The target is the type II restriction modification transcriptional control protein of Mesomycoplasma ovipneumoniae.

Target sequence: MKISYKPLWHMLVERKMNKEDLKKASGISSNIVARMGKDESVSLETIVKICTALDCKIEEVVEIIRDTKI

Starting antibody Fv, with its heavy chain (HC) and light chain (LC) each numbered sequentially: VH: EVQLVESGGGLVQPGGSLRLSCAASGFDLGFQFMHWVRQAPGKGLEWVAYIIPNIDFTDYADSVKGRFTISADTSKNTAYLQMNSLRAEDTAVYYCSRDNMQDHGMHGLAYWGQGTLVTVSS VL: DIQMTQSPSSLSASVGDRVTITCRASQATGRRLAWYQQKPGKAPKLLIYAADNLQSGVPSRFSGSGSGTDFTLTISSLQPEDFATYYCQSIRGNYTFGQGTKVEIK

Predicted structure:
């Protein structure tokens, strides 16, 4: 199981936002943004802050990539 | 009009290096997913890397990770692919491409350059 | 990584035939799948995005279907200019292409 934040990055591009814009809107730290850029896990509270700030759903921020089966 | 023009391909020995350029016009490169895709002679397409210039995130195919570096200079509206430790299997036409920023990232690669040939041979 | 398997690897068909090419993903991509056409010596051309949306400028004889793991590109009435190789691509996870399907006109 791997986490992907590509949905978030696509949304930032669509809204013409950079990393600083995301941090200012959501209140998340530079370290959290860096972890998300490496597809590392973050707290559900972090996801809530992002969804609230961007007025979006969790599936527009994160997706799960499973191991190959079937 | 959107245009992508690749350059910098050529003949290089194994273990050598090349830097490819992708000059973009008709759009601001900073707000895009910019990709490199390659195609070995007579073979299929292989995704290589992307960059999102304004947030400076990158990703790479496992086959090139650690050897290739994608970058962008938004002031020149140009993306780059630095290729180091080149191997014979890196011989391919290299395309730069931009995705079709629609439908929350469910779009494909709508814009392509003409490609630039990289030949890695002794 | 998501692996994409196309079928068939090649086919021959006559002008006017209905052609079907399939693409199977090793895990669900949802609707995040694209189809491309590539003619010899040319860059690929996007045909279908989001599994079933026709890209602007692409003839209506092309259509896509499917969601999840199994996807189909259909050419309803094959034309001489449709001689090309077709690729599917996952837009989920890594951006993996299928191995391609070569369509030859008889």
């Amino acid at each position: 199981m791997k986490i992907s934040y590509k949905p978030l990055w696509h949304m930032l591009v669509e809204r013409k936002m950079n990393k600083e814009d995301l941090k200012k809107a959501s209140g998340i730290s530079s370290n959290i943004v860096a972890r998300m850029g490496k597809d590392e896990s973050v707290s559900l509270e972090t996801i809530v802050k992002i969804c609230t700030a961007l007025d979006c759903k969790i599936e527009e921020v994160v997706e799960i990539i499973r191991d190959t089966k079937i | 009009e959107v245009q992508l023009v690749e350059s910098g391909g050529g003949l290089v020995q194994p273990g050598g290096s090349l830097r490819l350029s992708c000059a973009a016009s008709g759009f601001d490169l900073g707000f895009q997913f910019m990709h490199w895709v390659r195609q070995a002679p007579g073979k299929g397409l292989e995704w290589v890397a992307y960059i999102i210039p304004n947030i400076d995130f990158t990703d790479y195919a496992d086959s090139v990770k650690g050897r290739f570096t994608i970058s962008a200079d938004t002031s020149k509206n140009t993306a780059y692919l630095q290729m180091n430790s080149l191997r014979a299997e890196d011989t391919a036409v290299y395309y730069c491409s931009r995705d079709n920023m629609q439908d929350h990232g469910m779009h494909g690669l709508a814009y392509w350059g003409q490609g630039t040939l990289v030949t890695v041979s002794s | 990584d998501i692996q994409m398997t196309q079928s068939p690897s090649s086919l021959s068909a006559s002008v006017g035939d209905r052609v079907t090419i399939t693409c199977r993903a090793s895990q669900a991509t949802g609707r995040r799948l694209a189809w491309y056409q590539q003619k010899p010596g040319k860059a690929p051309k996007l045909l279908i995005y989001a599994a079933d949306n026709l890209q602007s400028g692409v003839p209506s004889r092309f259509s896509g279907s499917g969601s999840g793991t199994d996807f189909t590109l259909t050419i309803s009435s094959l034309q001489p200019e449709d001689f090309a190789t077709y690729y599917c691509q996952s837009i989920r996870g890594n951006y993996t292409f299928g191995q391609g399907t070569k369509v030859e006109i008889k």

The structures and binding effects described here are model predictions, and experiments might show something different.

The first design carries HC D59M and ranks worse than the starting antibody, which remains the baseline. HC D59, in CDR-H2, forms a salt bridge with target K6. Methionine has no charge to offer the lysine, and losing the ion pair is a likely cause, although the mutant cannot be placed on the target reliably enough to confirm this.

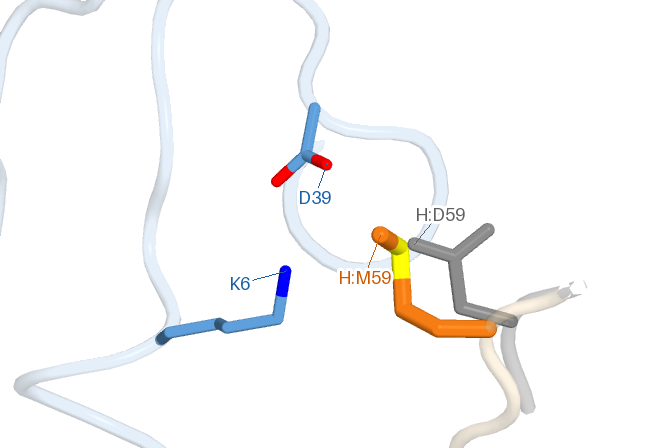
HC D59M laid onto the starting pose near target K6 and D39, with the old side chain gray, the new one orange and target residues blue. Only one of the repeated predictions is pictured each time, with dashes for its possible hydrogen bonds; the discussion ignores those that don't recur across predictions.

With HC H107A, in CDR-H3, predicted binding is essentially unchanged, and the baseline stays. The histidine rests against target H10, whereas alanine makes no lasting contact. A backbone hydrogen bond from LC D1 to target T68 also disappears, so neither interaction seems to contribute much.

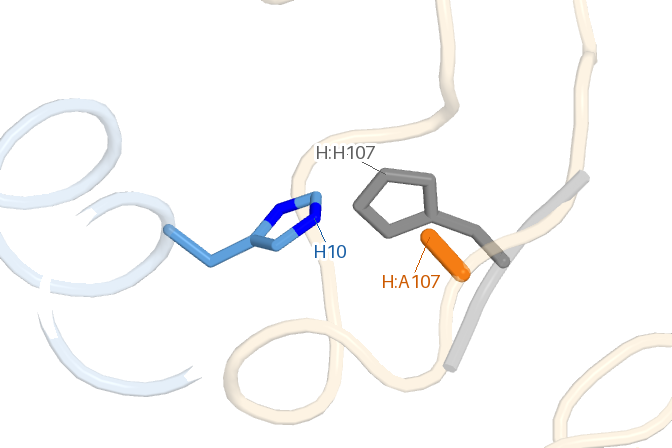
HC H107A beside target H10.

The design with HC F57I, in CDR-H2, is predicted to bind far more tightly and becomes the baseline. Phenylalanine lies against target W9, K19 and G37; isoleucine keeps W9 and K19 but gives up G37. Nearby, HC F31 gains target M17, and HC I55 trades target N18 for L12, while LC D1 loses its bond to target T68. The smaller side chain may let the neighboring hydrophobic residues settle more snugly.

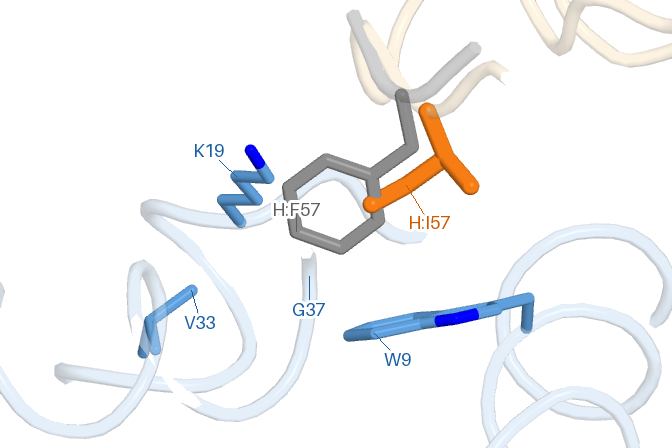
HC F57I among target W9, K19, V33 and G37.

Combining HC I57E with HC G105K gives a design that outperforms the baseline in silico, and both mutations are carried forward. Glutamate preserves the packing against target W9 and K19 while adding a hydrogen bond to the tryptophan and a salt bridge to the lysine. Each of these target side chains has a nonpolar body and a hydrogen-bond donor, which suits a carboxylate on a short carbon stem. HC K105, in CDR-H3, only grazes target E14, where glycine had no regular partner. HC D59 now lies against target K6 and is no longer close to the like charge of target D39, and LC D1 regains its bond to target T68. The glutamate offers the more obvious explanation, but the two mutations are not tested separately.

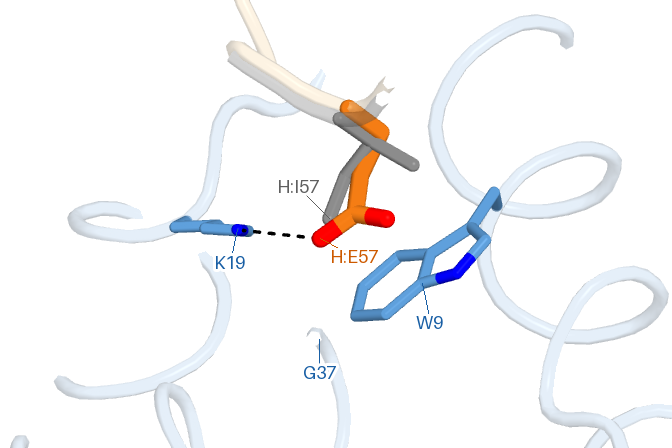
HC I57E with target W9, K19 and G37.

HC Y50N, in CDR-H2, is expected to yield a far weaker binder and is set aside. The tyrosine lies against target K6, while the shorter asparagine makes no consistent contact. A broad ring probably supports the lysine's hydrocarbon chain in a way that a small amide cannot.

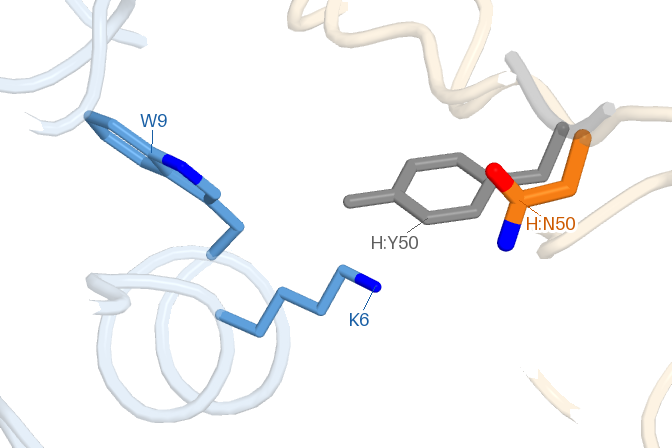
HC Y50N near target K6 and W9.

Predicted binding is greatly reduced by HC N54L, in the same loop, so asparagine stays. Where asparagine only brushes target N18, leucine presses against target K16, M17 and N18, and HC I55 picks up target W9 and N18. However, HC F31 loses target M17, HC I55 loses target V13, and LC G93 loses its backbone hydrogen bond to target K6. The leucine may win its contacts by displacing neighbors that fit better.

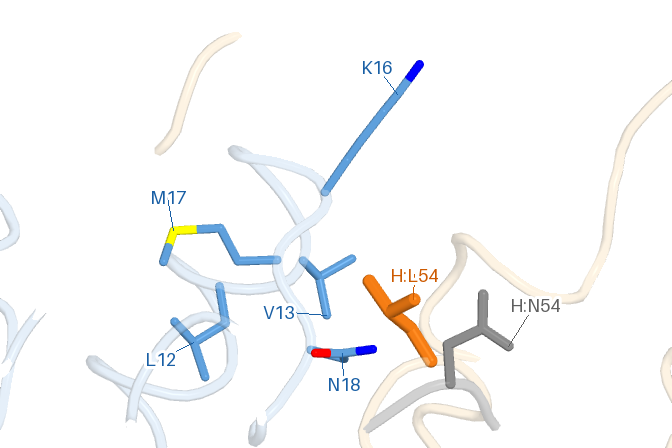
HC N54L with target L12, V13, K16, M17 and N18.

The HC M106P design, altered in CDR-H3, ranks far worse and is dropped. Methionine has no stable contact with the target, whereas proline meets target H10. HC M101 also gains H10, and HC H107 loses it. LC D1 exchanges its bond to target T68 for a salt bridge with target K2, and the LC G93 bond to target K6 is lost. Proline restricts the backbone and removes an amide hydrogen, so a less favorable loop shape may outweigh the new contacts.

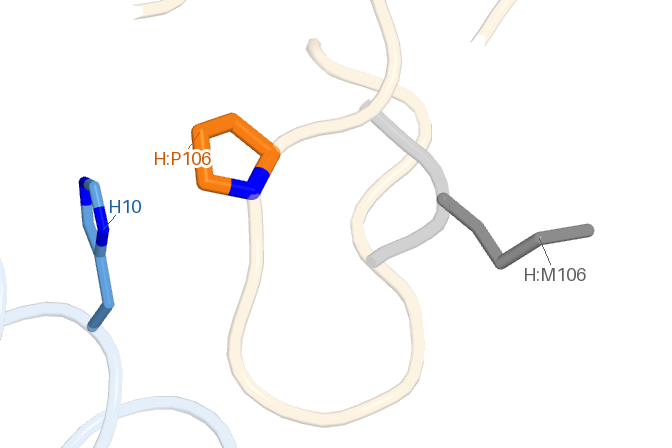
HC M106P beside target H10, with the earlier binder laid onto the new pose.

HC H107D leaves predicted binding about the same and is not adopted. Aspartate gives up the histidine's contact with target H10, and the LC G93 bond to target K6 goes too. Since alanine is similarly tolerated, the side chain at this position appears to matter little.

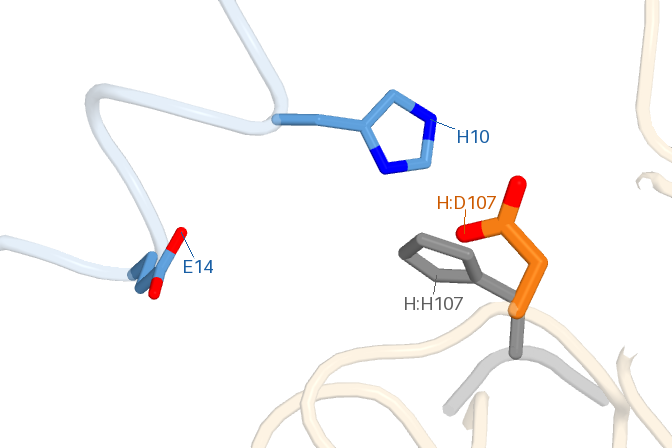
HC H107D near target H10 and E14.

With HC Y50Q, the antibody is predicted to bind far more weakly, and tyrosine is retained. Glutamine makes only glancing contact with target K6, and LC Y95 loses its packing against that lysine. HC I55 also shifts from target V13 to W9. Neither amide replaces the ring, which suggests that target K6 needs a broad surface to lie against.

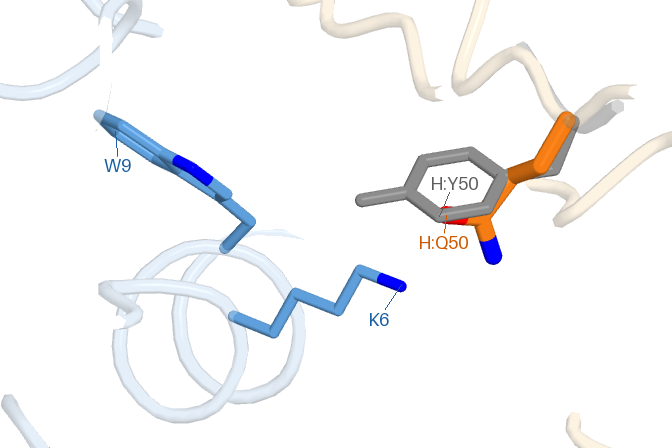
HC Y50Q with target K6 and W9.

A design pairing HC F33Y, in CDR-H1, with HC I55E, in CDR-H2, underperforms by a wide margin in silico, and neither mutation is kept. In the baseline, HC F33 contacts target H10 and V13, and HC I55 contacts target L12, V13 and K19. Both mutations bring polar groups to a largely hydrophobic patch, where shedding their water could be costly. The mutant has no reliable modelled pose, however, and the loss cannot be assigned to either change alone.

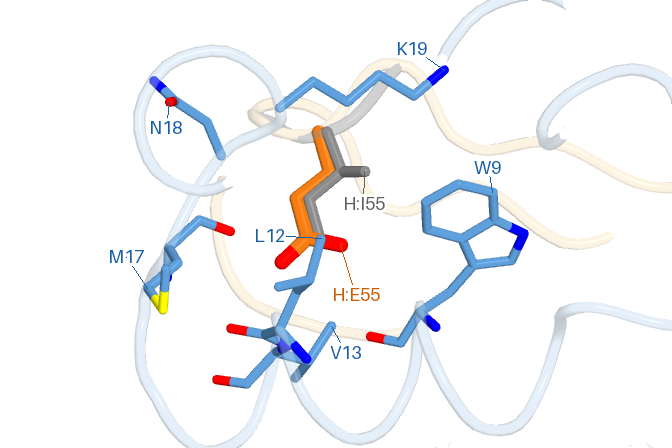
HC I55E laid onto the baseline pose among target W9, L12, V13, M17, N18 and K19.

Predicted binding is improved by HC M101T, in CDR-H3, and this design becomes the baseline. Methionine sits against target V13, whereas threonine merely skims target H10. The backbone hydrogen bonds from LC D1 to target T68 and from LC G93 to target K6 are both lost. These contacts do not explain the gain, though a shorter, less flexible side chain may suit the loop.

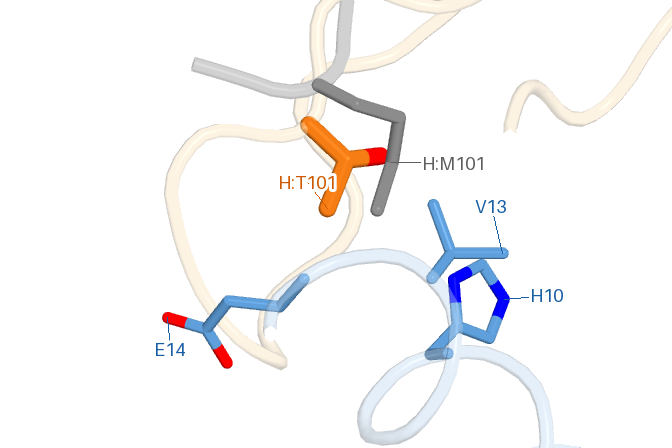
HC M101T near target H10, V13 and E14.

HC D99I, also in CDR-H3, ranks worse and is not carried forward. Aspartate and isoleucine both make only marginal contact with target H10, so the interface gives no clear reason. The aspartate may instead help to organize the antibody's own loop.

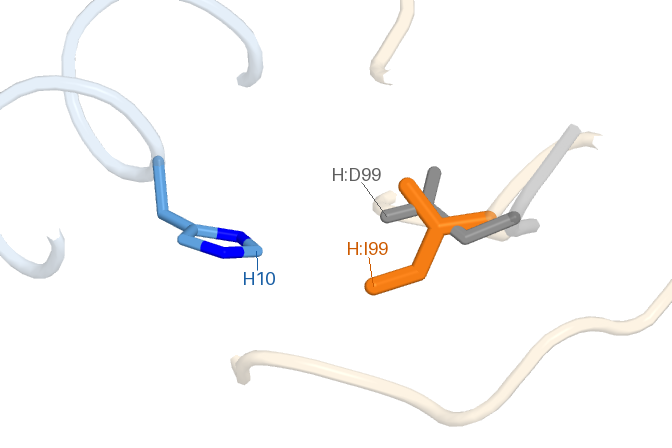
HC D99I beside target H10.

The design bearing HC D103N is expected to be a weaker binder, leaving the baseline in place. This CDR-H3 aspartate has no persistent partner on the target; asparagine lightly touches target E14, and the LC D1 bond to target T68 returns. Removing a negative charge near a glutamate might seem helpful, and the contacts leave the result unexplained.

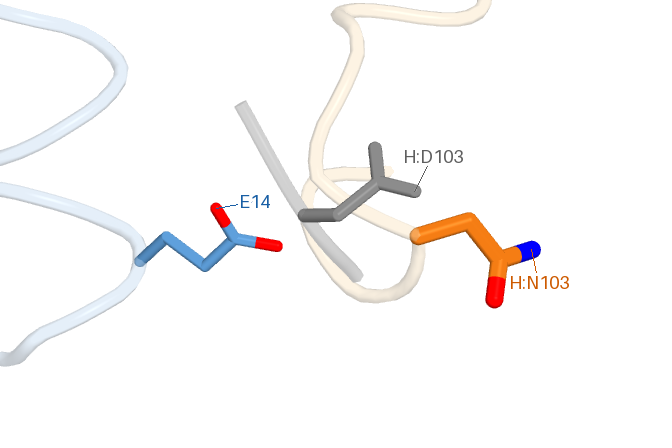
HC D103N near target E14.

HC F31K, in CDR-H1, sharply reduces predicted binding and is discarded. Phenylalanine spreads across target K16, M17 and N18, whereas lysine just reaches target V13. HC I55 loses target V13 but gains a backbone hydrogen bond to target K19, and further hydrogen bonds link LC D1 to target T68 and LC Q27 to target I64. These apparently cannot compensate for losing the ring's broad contact with the target loop.

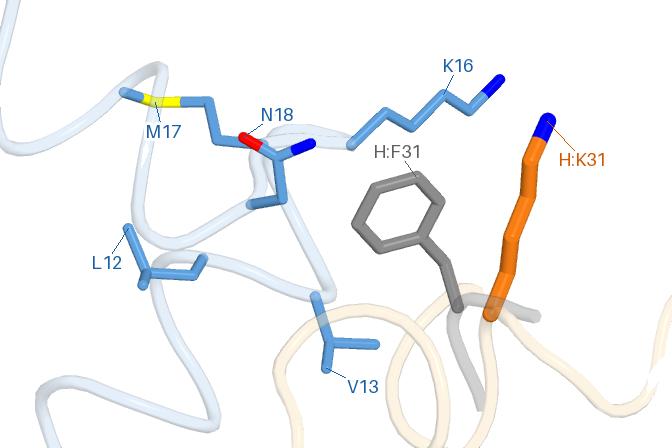
HC F31K with target L12, V13, K16, M17 and N18.

Made on the baseline that now contains HC T101, HC M106P underperforms in silico and is not kept. Proline again meets target H10 where methionine had no lasting contact. HC H104 gains target M11, and LC D1 recovers its bond to target T68. A predicted loss in both backgrounds, despite new contacts, is consistent with a cost from constraining the loop backbone.

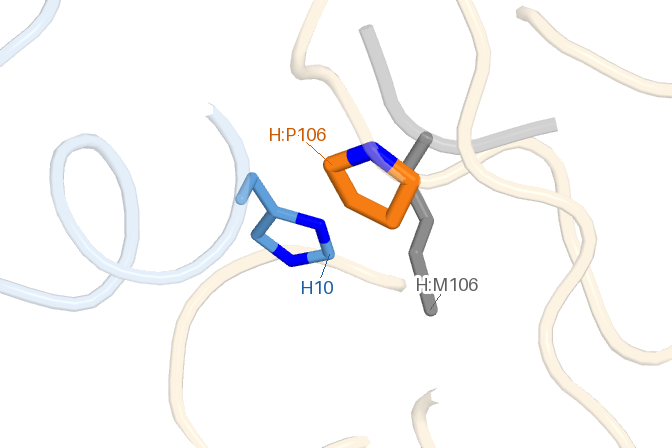
HC M106P next to target H10.

The best design overall carries HC F57E, M101T and G105K. It ranks far better than the starting antibody, and its interface is modelled with confidence.

Final sequence: VH: EVQLVESGGGLVQPGGSLRLSCAASGFDLGFQFMHWVRQAPGKGLEWVAYIIPNIDETDYADSVKGRFTISADTSKNTAYLQMNSLRAEDTAVYYCSRDNTQDHKMHGLAYWGQGTLVTVSS VL: DIQMTQSPSSLSASVGDRVTITCRASQATGRRLAWYQQKPGKAPKLLIYAADNLQSGVPSRFSGSGSGTDFTLTISSLQPEDFATYYCQSIRGNYTFGQGTKVEIK

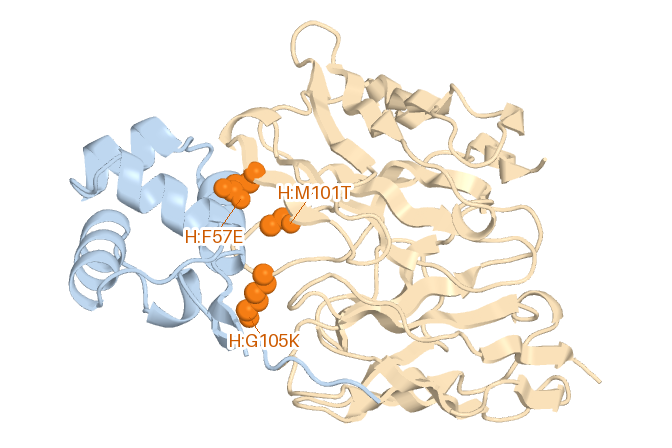
The whole final complex, with the target pale blue, the binder pale orange and the side chains of HC E57, T101 and K105 as orange spheres.

The predictions favor a binder that covers the target's helical face at W9, H10, L12 and V13 with nonpolar side chains, here HC F33, I52 and I55, and lays an aromatic ring, HC F31, across target K16, M17 and N18. At HC 57, isoleucine ranks far above phenylalanine, and glutamate, introduced together with HC K105, ranks higher still, offering polar partners to target W9 and K19. Target K6 appears to need both an aromatic surface at HC Y50 and a negative charge at HC D59, with LC Y95 alongside. In the modelled complex, LC R32 and R92 form salt bridges with target E63, and LC R92 and Q27 hydrogen-bond to the backbone of target I64 and R66, respectively, although no mutation tests these positions.

In CDR-H3, the predictions prefer threonine to methionine at HC 101, favor keeping the aspartates at HC 99 and 103, and tolerate alanine or aspartate at HC 107. They disfavor amides at HC 50, lysine at HC 31, methionine at HC 59 and the joint addition of polar groups at HC 33 and 55. They also disfavor leucine at HC 54 and proline at HC 106, even though each touches more of the target than the residue it replaces.